# A nanobody interface on a DUF551 domain-containing protein

The target is a DUF551 domain-containing protein, and the sequence used here may be just one domain of it.

Target sequence: MTEQTFKIKPIDVPGDLDSYWFHPDIAKHDTITDGAEHYTNEQWLQLKKNLGIEIIYDHWDYQDIPEIPSDDSADWSNWKPVPPEEGLFLIAAYDTEDGPVLWWAKEKEEG

The binder is a 113-residue nanobody, numbered sequentially along its chain rather than by an antibody scheme.

Starting nanobody: DVQLQASGGGSVQAGGSLRLSCVASQNLDNFLSLGWYRQVPGSQRERVALISGDIPVYAGSVEGRFTISRDNAKNSIYLQMNNLKPEDSAVYYCRAADPRGYWGQGTQVTVSS

Backbone model:
């Protein structure tokens, strides 16, 4: 099966995201290495192609997530992220200096 | 640093329309997501619309009525708000992110019944 036919699928999301969770199939198709903290537009486009989906980059400010304690920003155990639109599924959740990032997958239209 | 300047708020009657604008000090392609948020005093700020790449997504309460768009040549993000309702009254903020998050100044929208 070629990379052009791969399509990442929903899986059960951990109840506690633990400030770092990636869908296990992302590592197989992510060509970014060695501690890169942000994606160039080209890298982001290539990642979406490799995963066979559209990705919504959903960045949060910690002050807008009361479920995460202000005195323990690594404690995500009470946070249950809601997709920005019906039908999206979560494929990544991780911490950044300015707040959590979520990747929401949206199925591409049939080609 | 990144600066965002939001404008276009105002007062309208229910059923009316407004168009919000947000001008960025940098090219919009420097960001993985662009969006509009709103806040009523005393409440949490809520996500209204995002555009990530060319893909818009909307909160259910505004879908079909609001449209987010971008104009890269003008470094501008827009929110076209149609069929406005009193519950849409809020301060609206634009945001740009990757992985830093940058907020614009709020612009007030007031919808009278």
């Amino acid at each position: 099966m070629t990379e052009q036919t791969f399509k990442i699928k929903p899986i059960d999301v951990p109840g506690d995201l633990d400030s770092y969770w990636f869908h296990p199939d992302i590592a197989k198709h992510d060509t970014i290495t060695d501690g890169a903290e942000h994606y160039t537009n080209e890298q982001w486009l290539q990642l979406k192609k490799n995963l066979g989906i559209e990705i919504i980059y959903d960045h949060w400010d910690y002050q807008d997530i009361p479920e995460i304690p202000s005195d323990d920003s690594a404690d995500w155990s009470n946070w249950k992220p809601v997709p920005p639109e019906e039908g999206l599924f979560l494929i990544a959740a991780y911490d950044t200096e300015d707040g959590p990032v979520l990747w929401w997958a949206k199925e591409k239209e049939e080609g | 640093d990144v600066q965002l300047q939001a404008s276009g708020g105002g007062s309208v009657q229910a059923g009316g329309s407004l168009r919000l604008s947000c001008v960025a000090s940098q090219n919009l392609d420097n960001f993985l997501s662009l969006g509009w948020y709103r806040q009523v005093p005393g409440s949490q700020r809520e996500r209204v619309a995002l555009i990530s790449g060319d893909i818009p997504v909307y909160a259910g309460s505004v879908e079909g009525r609001f449209t987010i768009s971008r104009d890269n040549a003008k470094n501008s993000i827009y929110l076209q708000m149609n069929n406005l309702k009193p519950e849409d009254s809020a301060v609206y903020y634009c945001r740009a992110a990757d992985p830093r998050g940058y907020w614009g100044q709020g612009t007030q929208v007031t919808v009278s019944s």

The site centres on the target's strand from E54 to W60. Around it lie the helical residues W44 and D64, a loop running through P84 and E85, and another bearing D98. All three nanobody CDRs and part of the framework meet this surface.

Every structure and effect described here comes from comparing computed models, not from measurement. Each variant is made from the baseline, the best design so far, and judged against it.

## The target's strand and its neighbours

The first variant is S52L. In CDR2, S52 hydrogen-bonds to the backbone of target I55 and Y57 and rests against I56. Put simply, S52L is predicted to make this binder stick to the target far less tightly. The model finds no reliable way to seat it. Leucine lacks serine's hydroxyl and needs more room, either of which could matter so near the target's backbone.

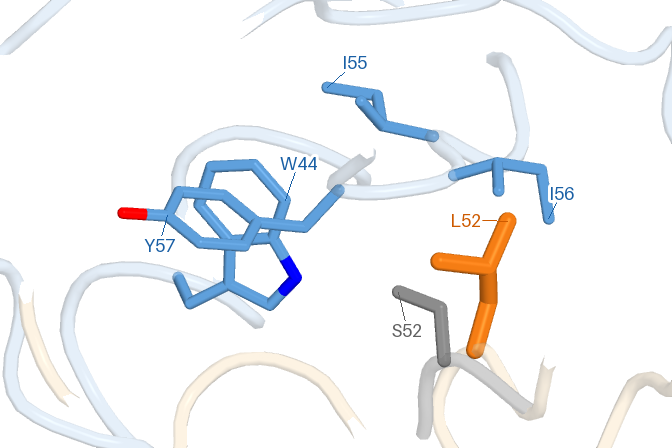
S52L overlaid on the baseline pose near target I55, I56 and Y57, with the old side chain gray, the new one orange and target residues blue. In every panel, a dashed line is a polar contact in that particular model; only those that persist from model to model count as bonds in the text.

R95Y+D98M alters CDR3, where R95 lies against target H59 and hydrogen-bonds to both its side chain and backbone. The binder's D98 only grazes target Y39 and Y57. If these changes are made, the binder is expected to bind much worse, and its placement becomes uncertain. Losing arginine's hydrogen bonds is a plausible cause, although methionine may contribute.

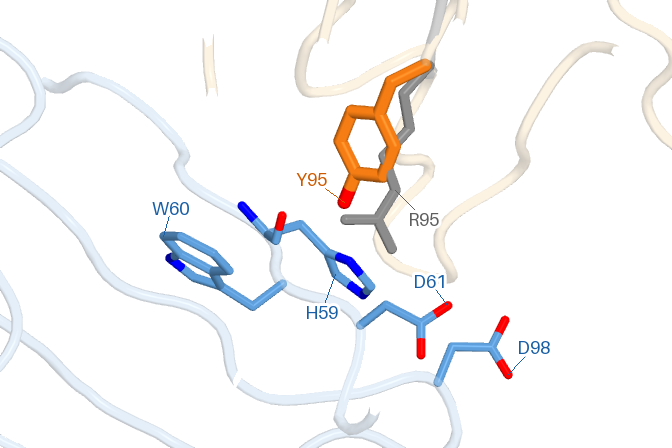
R95Y overlaid on the baseline pose, beside target H59, W60, D61 and D98.

L32V+V57R changes two hydrophobic contacts. L32 in CDR1 leans on target W44 and Y57, while V57 in CDR2 nestles among target I56, P84 and E85. With this pair on the binder, predicted binding falls far below the baseline. No dependable complex emerges. Valine may be too short to reach the aromatic rings, or arginine too large for its niche.

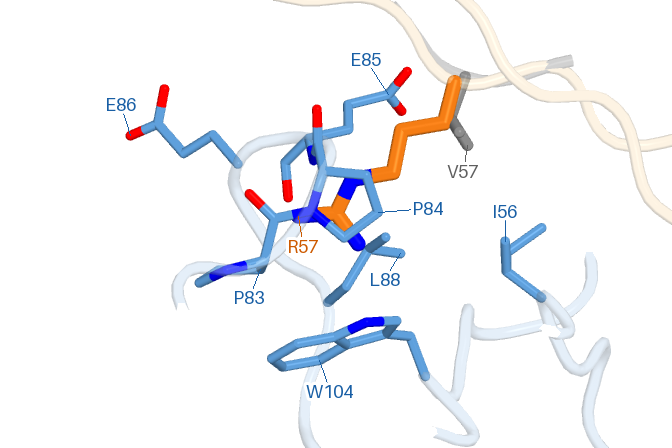
V57R overlaid on the baseline pose, among target I56, P84, E85 and L88.

V57K+R95Y replaces the binder's valine beside target I56 and P84, together with the arginine that holds target H59. Per the model, the pair probably lowers affinity sharply, leaving no trustworthy pose. Lysine might seem suited to the target's nearby E85, but any such attraction fails to rescue this variant. R95Y again has a partner change, so its own effect remains unknown.

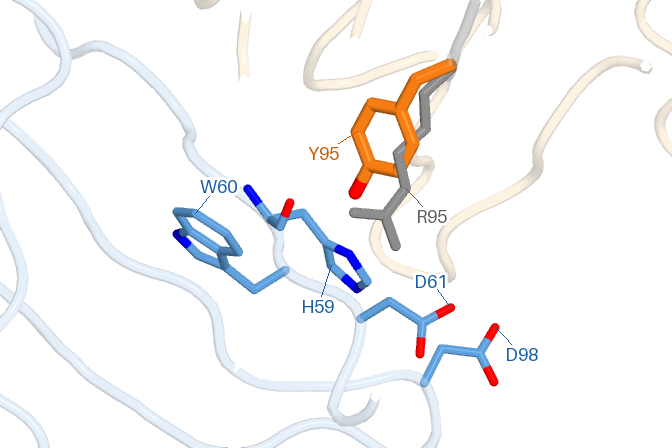
R95Y from V57K+R95Y, overlaid on the baseline pose near target H59, W60 and D61.

S52R+A97T enlarges two small binder residues: the serine bonded to the target strand, and the CDR3 alanine touching target H59. The double change hurts predicted binding badly, and the model cannot settle on an arrangement. Given the S52L result, crowding at position 52 could be enough, so little can be concluded about threonine.

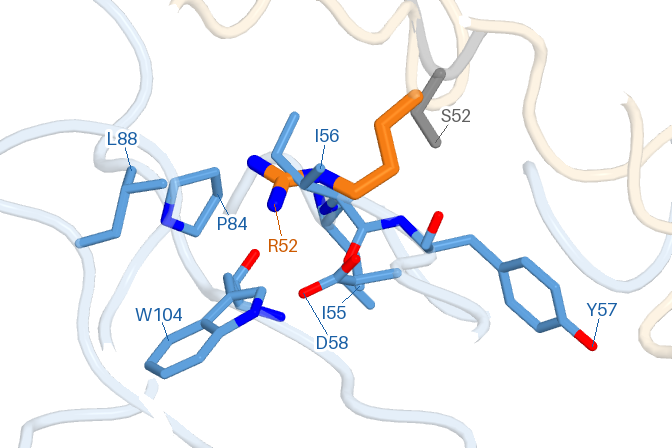
S52R overlaid on the baseline pose, near target I55 through D58, P84 and W104.

## The aromatic patch and the CDR3 loop

L32F+G101S changes the binder's leucine against target W44 and Y57, and a CDR3 glycine whose backbone hydrogen-bonds to target D98. Put simply, this binder is predicted to hold the target much more weakly. Its position is unresolved. Phenylalanine can suit aromatic neighbours but may not fit here, and serine may restrict a backbone shape that glycine allows.

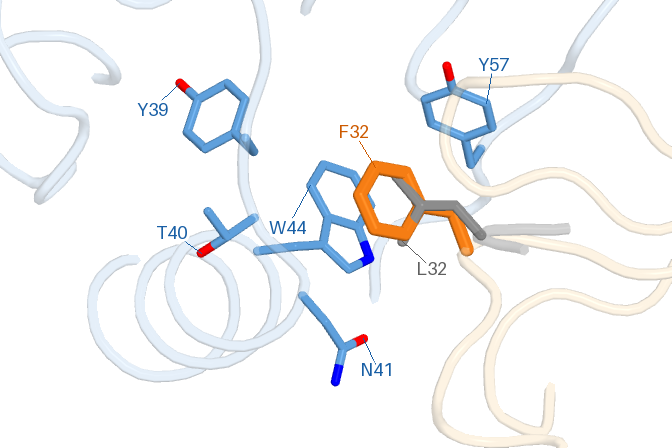
L32F beside target Y39, N41, W44 and Y57.

L32V+R100K shortens that same leucine and replaces the binder's R100, which lies along target D98 and forms a salt bridge with it. With both changes made, the binder is expected to bind far worse, with no credible docking. Lysine keeps the charge but loses arginine's flat, branched hydrogen-bonding group. L32V also appeared in an earlier weak variant, so lysine need not be responsible.

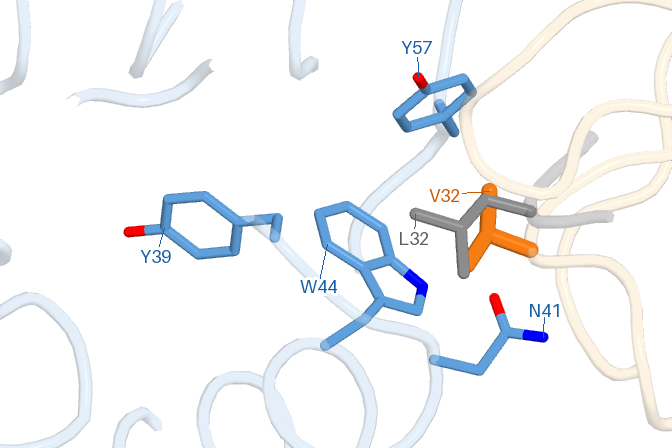
L32V beside target Y39, N41, W44 and Y57.

D98E lengthens the binder's aspartate, which only brushes target Y39 and Y57. For D98E, predicted binding is about level with the baseline, and the change is not kept. The glutamate just skims target H38 and Y57. Elsewhere, binder R47 gains contact with target W60 and binder A97 with target Y57, while binder D29 loses its backbone hydrogen bond to target N41. This side chain probably engages too lightly for extra length to matter.

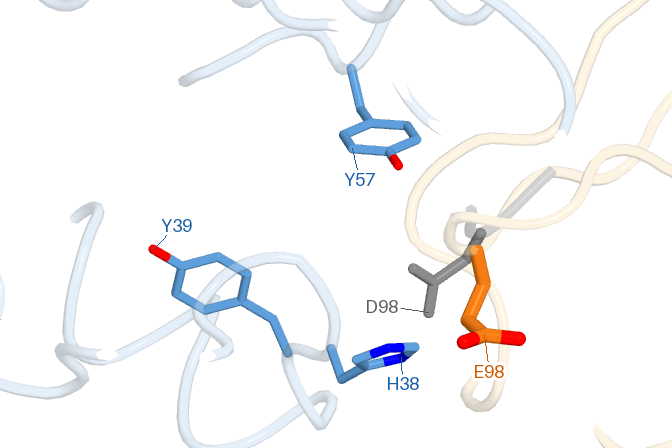
D98E near target H38, Y39 and Y57.

V57H+R100H puts histidine in place of both the binder's valine among target I56, P84 and E85 and its arginine paired with target D98. Per the model, this probably reduces affinity greatly, and no convincing complex forms. Histidine is more polar than valine and, being mostly uncharged at neutral pH, a poor substitute in a salt bridge. Either mismatch could explain the result.

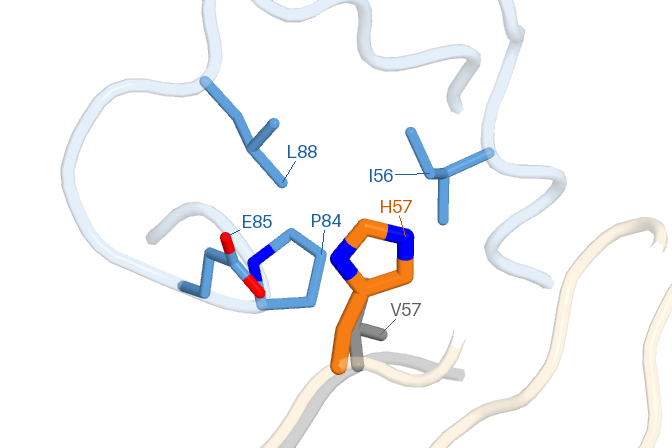
V57H near target I56, P84, E85 and L88.

## Close contacts along the strand

S52E places an acid where the binder's serine bonds to the backbone of target I55 and Y57. The S52E change severely harms predicted binding, leaving the pose in doubt. Glutamate cannot donate a hydrogen bond as serine does. Since neutral, positive and negative replacements have all fared poorly, size looks a likelier common cause than charge.

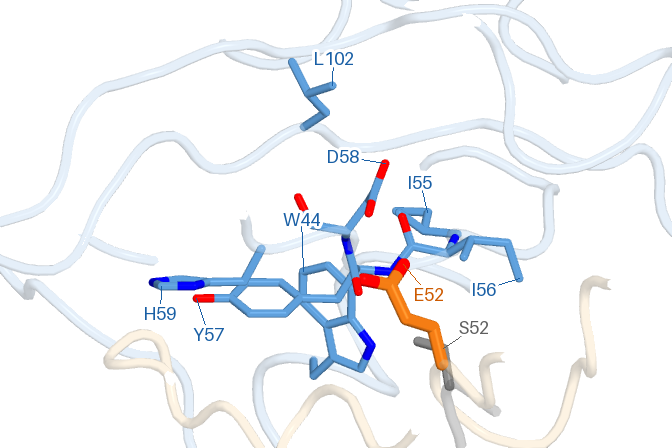
S52E overlaid on the baseline pose, near target W44 and I55 through H59.

A97Y puts a large ring in place of the binder's methyl group against target H59. Put simply, A97Y is predicted to loosen the binder's grip greatly. The model offers no firm placement. This change stands alone, so the loss belongs to position 97, where there is probably too little room for tyrosine.

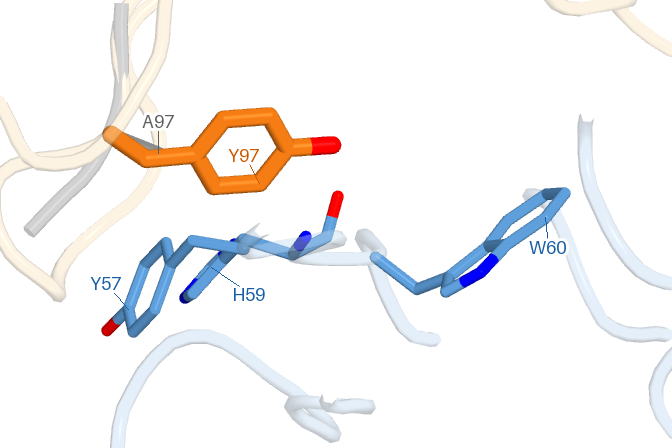
A97Y overlaid on the baseline pose, beside target Y57, H59 and W60.

S33L+V57I affects CDR1 and CDR2. Binder S33 touches target Y57 and hydrogen-bonds to its backbone, and binder V57 sits against target I56, P84 and E85. If both are changed, the binder is expected to bind much less well, with no well-defined pose. Losing the serine hydroxyl seems the more drastic step, but even isoleucine's extra carbon cannot be cleared of blame.

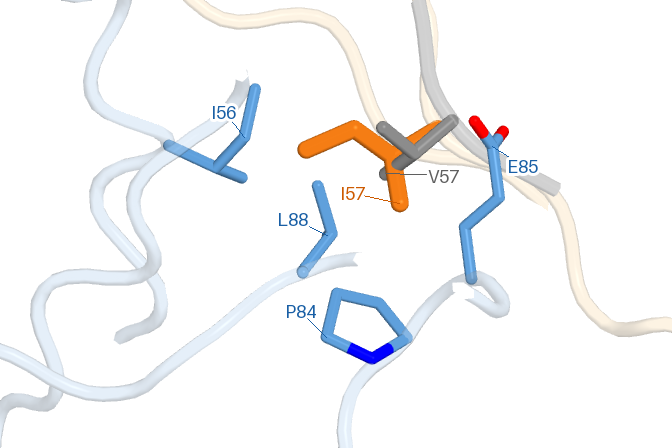
V57I overlaid on the baseline pose, near target I56, P84, E85 and L88.

S52W returns to the binder's serine beside target I56 and the strand backbone. With S52W, computed binding drops far below the baseline, and the complex cannot be modelled reliably. Tryptophan can donate a hydrogen bond, but its double ring probably holds CDR2 away from the strand.

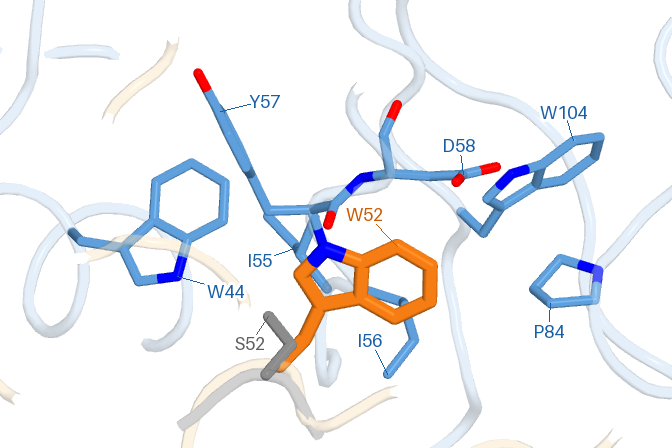
S52W overlaid on the baseline pose, among target W44, I56, Y57, P84 and W104.

S52H offers a smaller polar ring in place of the serine that bonds to target I55 and Y57. Per the model, S52H probably weakens affinity by a wide margin, again without a secure pose. Histidine can both donate and accept hydrogen bonds, so polarity alone appears insufficient. Every replacement tried here is larger than serine.

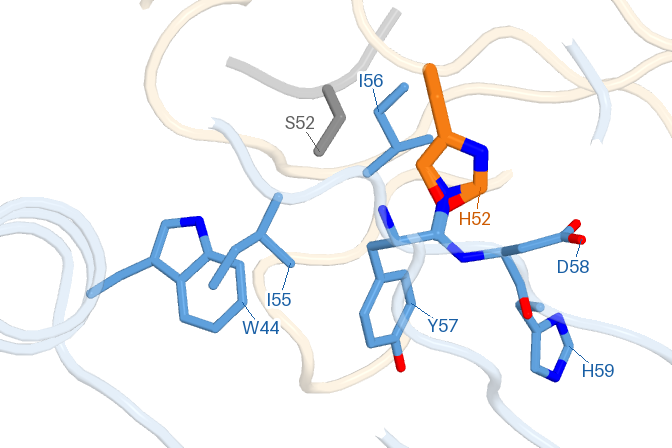
S52H near target W44 and I55 through H59.

## The edges of the interface

D29E+L32I makes two conservative changes in CDR1. The backbone of binder D29 hydrogen-bonds to target N41, and L32 meets target W44 and Y57. The pair is strongly detrimental to predicted binding, and the binder's location is unclear. Because the D29 contact uses its backbone, suspicion falls on isoleucine, which branches closer to the main chain than leucine. Neither change is tested alone, however.

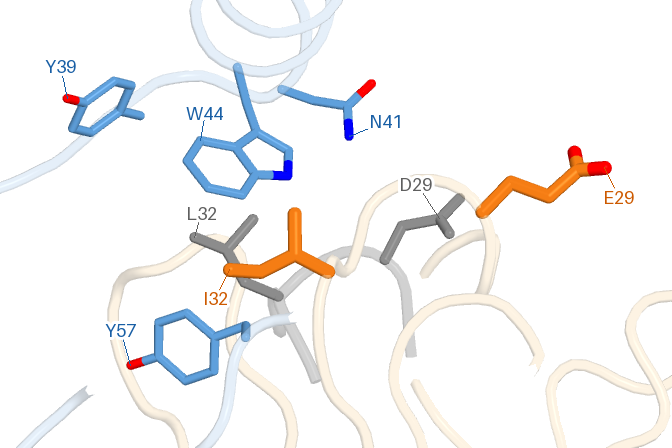
L32I and D29E near target Y39, N41, W44 and Y57.

Y58W enlarges a CDR2 residue whose backbone hydrogen-bonds to target E85. Put simply, Y58W is predicted to make the binder stick less tightly. The pose shifts, and the tryptophan makes no lasting contact with the target. Binder Y37 and R47 gain hydrogen bonds to target H59, but binder D29, S33 and Q44 lose contacts with target N41, Y57 and P66, respectively. The original tyrosine may help position CDR2, though the contacts do not explain the shift.

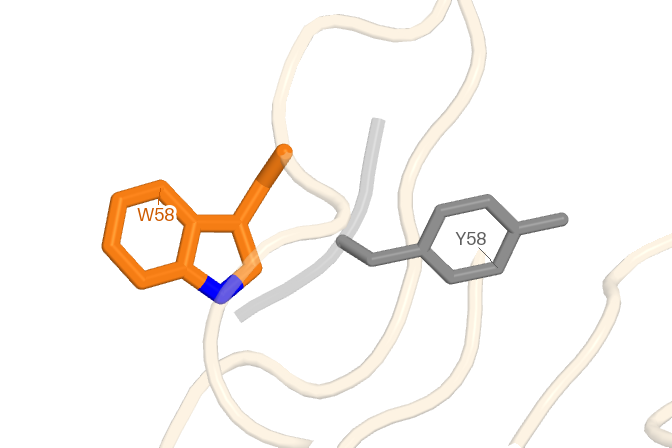
Y58W with the earlier binder overlaid on the new pose, where no target residue is close enough to be drawn.

P99Y replaces a CDR3 proline whose backbone hydrogen-bonds to target H59. If P99Y is made, the binder is predicted to bind far better, and this variant becomes the baseline. Tyrosine keeps the backbone bond and adds contact with target H38, while framework R45 gains a salt bridge to target D61. Binder D29 loses its bond to target N41, and binder R47 lets go of target V82 and P84. The ring probably covers surface that proline cannot reach, and removing proline may also let the loop adjust.

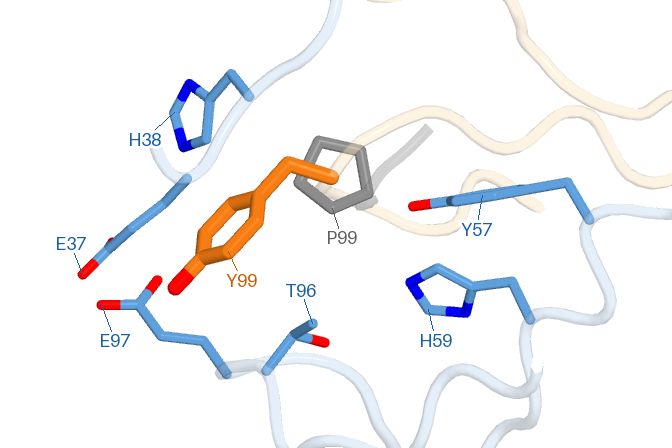
P99Y near target E37, H38, Y57, H59, T96 and E97.

I55T+A97S, built on P99Y, introduces two hydroxyl groups. Binder I55 in CDR2 rests against target E54 and I56, and binder A97 against target H59. With this pair, predicted binding rises above the baseline, and both changes are kept. Threonine retains isoleucine's contacts, hydrogen-bonds to target E54 and reaches K106, while serine touches both target Y57 and H59.

Binder R47 regains target V82 and P84 and also meets W60. Against that, binder S52 loses its bond to the target I55 backbone, binder R95 its bond to the H59 side chain, and binder Y99 its backbone bond to H59. Threonine plausibly suits its charged neighbours, and serine seems small enough to fit where tyrosine does not, but neither can be credited alone.

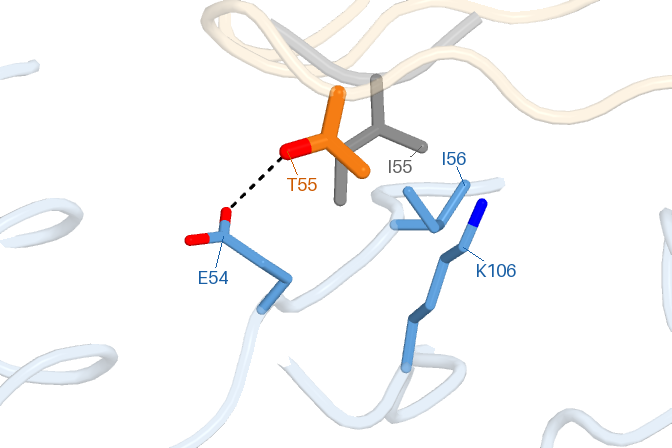
I55T beside target E54, I56 and K106.

## The complete interface

The best design carries I55T+A97S+P99Y. Its modelled interface is confident, and its predicted binding is far better than that of the starting nanobody.

Final sequence: DVQLQASGGGSVQAGGSLRLSCVASQNLDNFLSLGWYRQVPGSQRERVALISGDTPVYAGSVEGRFTISRDNAKNSIYLQMNNLKPEDSAVYYCRASDYRGYWGQGTQVTVSS

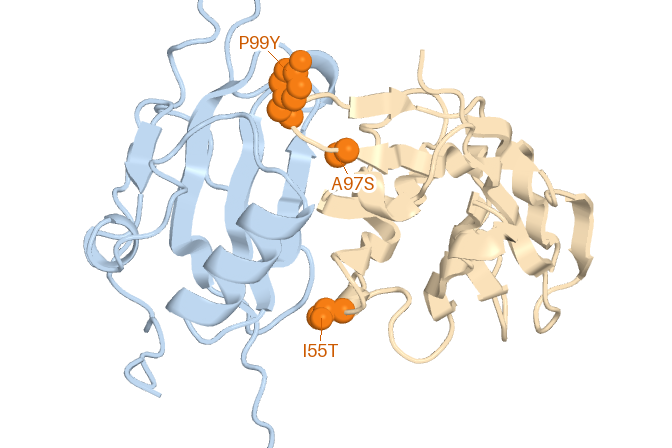
The final complex, with the target pale blue, the binder pale orange and the side chains of I55T, A97S and P99Y as orange spheres.

The predictions favor small residues against the target's central strand. On the binder, that means serine at 52 and 33 to bond with the backbone of target Y57, and alanine or serine at 97 beside target H59. At the edges, they favor tyrosine at binder position 99 to meet target H38 and, as tested alongside A97S, threonine at 55 beside target E54 and K106.

They also favor keeping binder L32 against target W44 and Y57, binder V57 against target I56 and P84, and binder R95 against target H59. Binder R45, R47 and R100 supply positive charge for target D64, D58 and the E97/D98 pair, respectively. Support for these positions, and for S33, is less direct because it rests on paired changes or modelled contacts alone.

The clearest things to avoid in the binder are larger side chains at 52, a bulky ring at 97 and tryptophan at 58.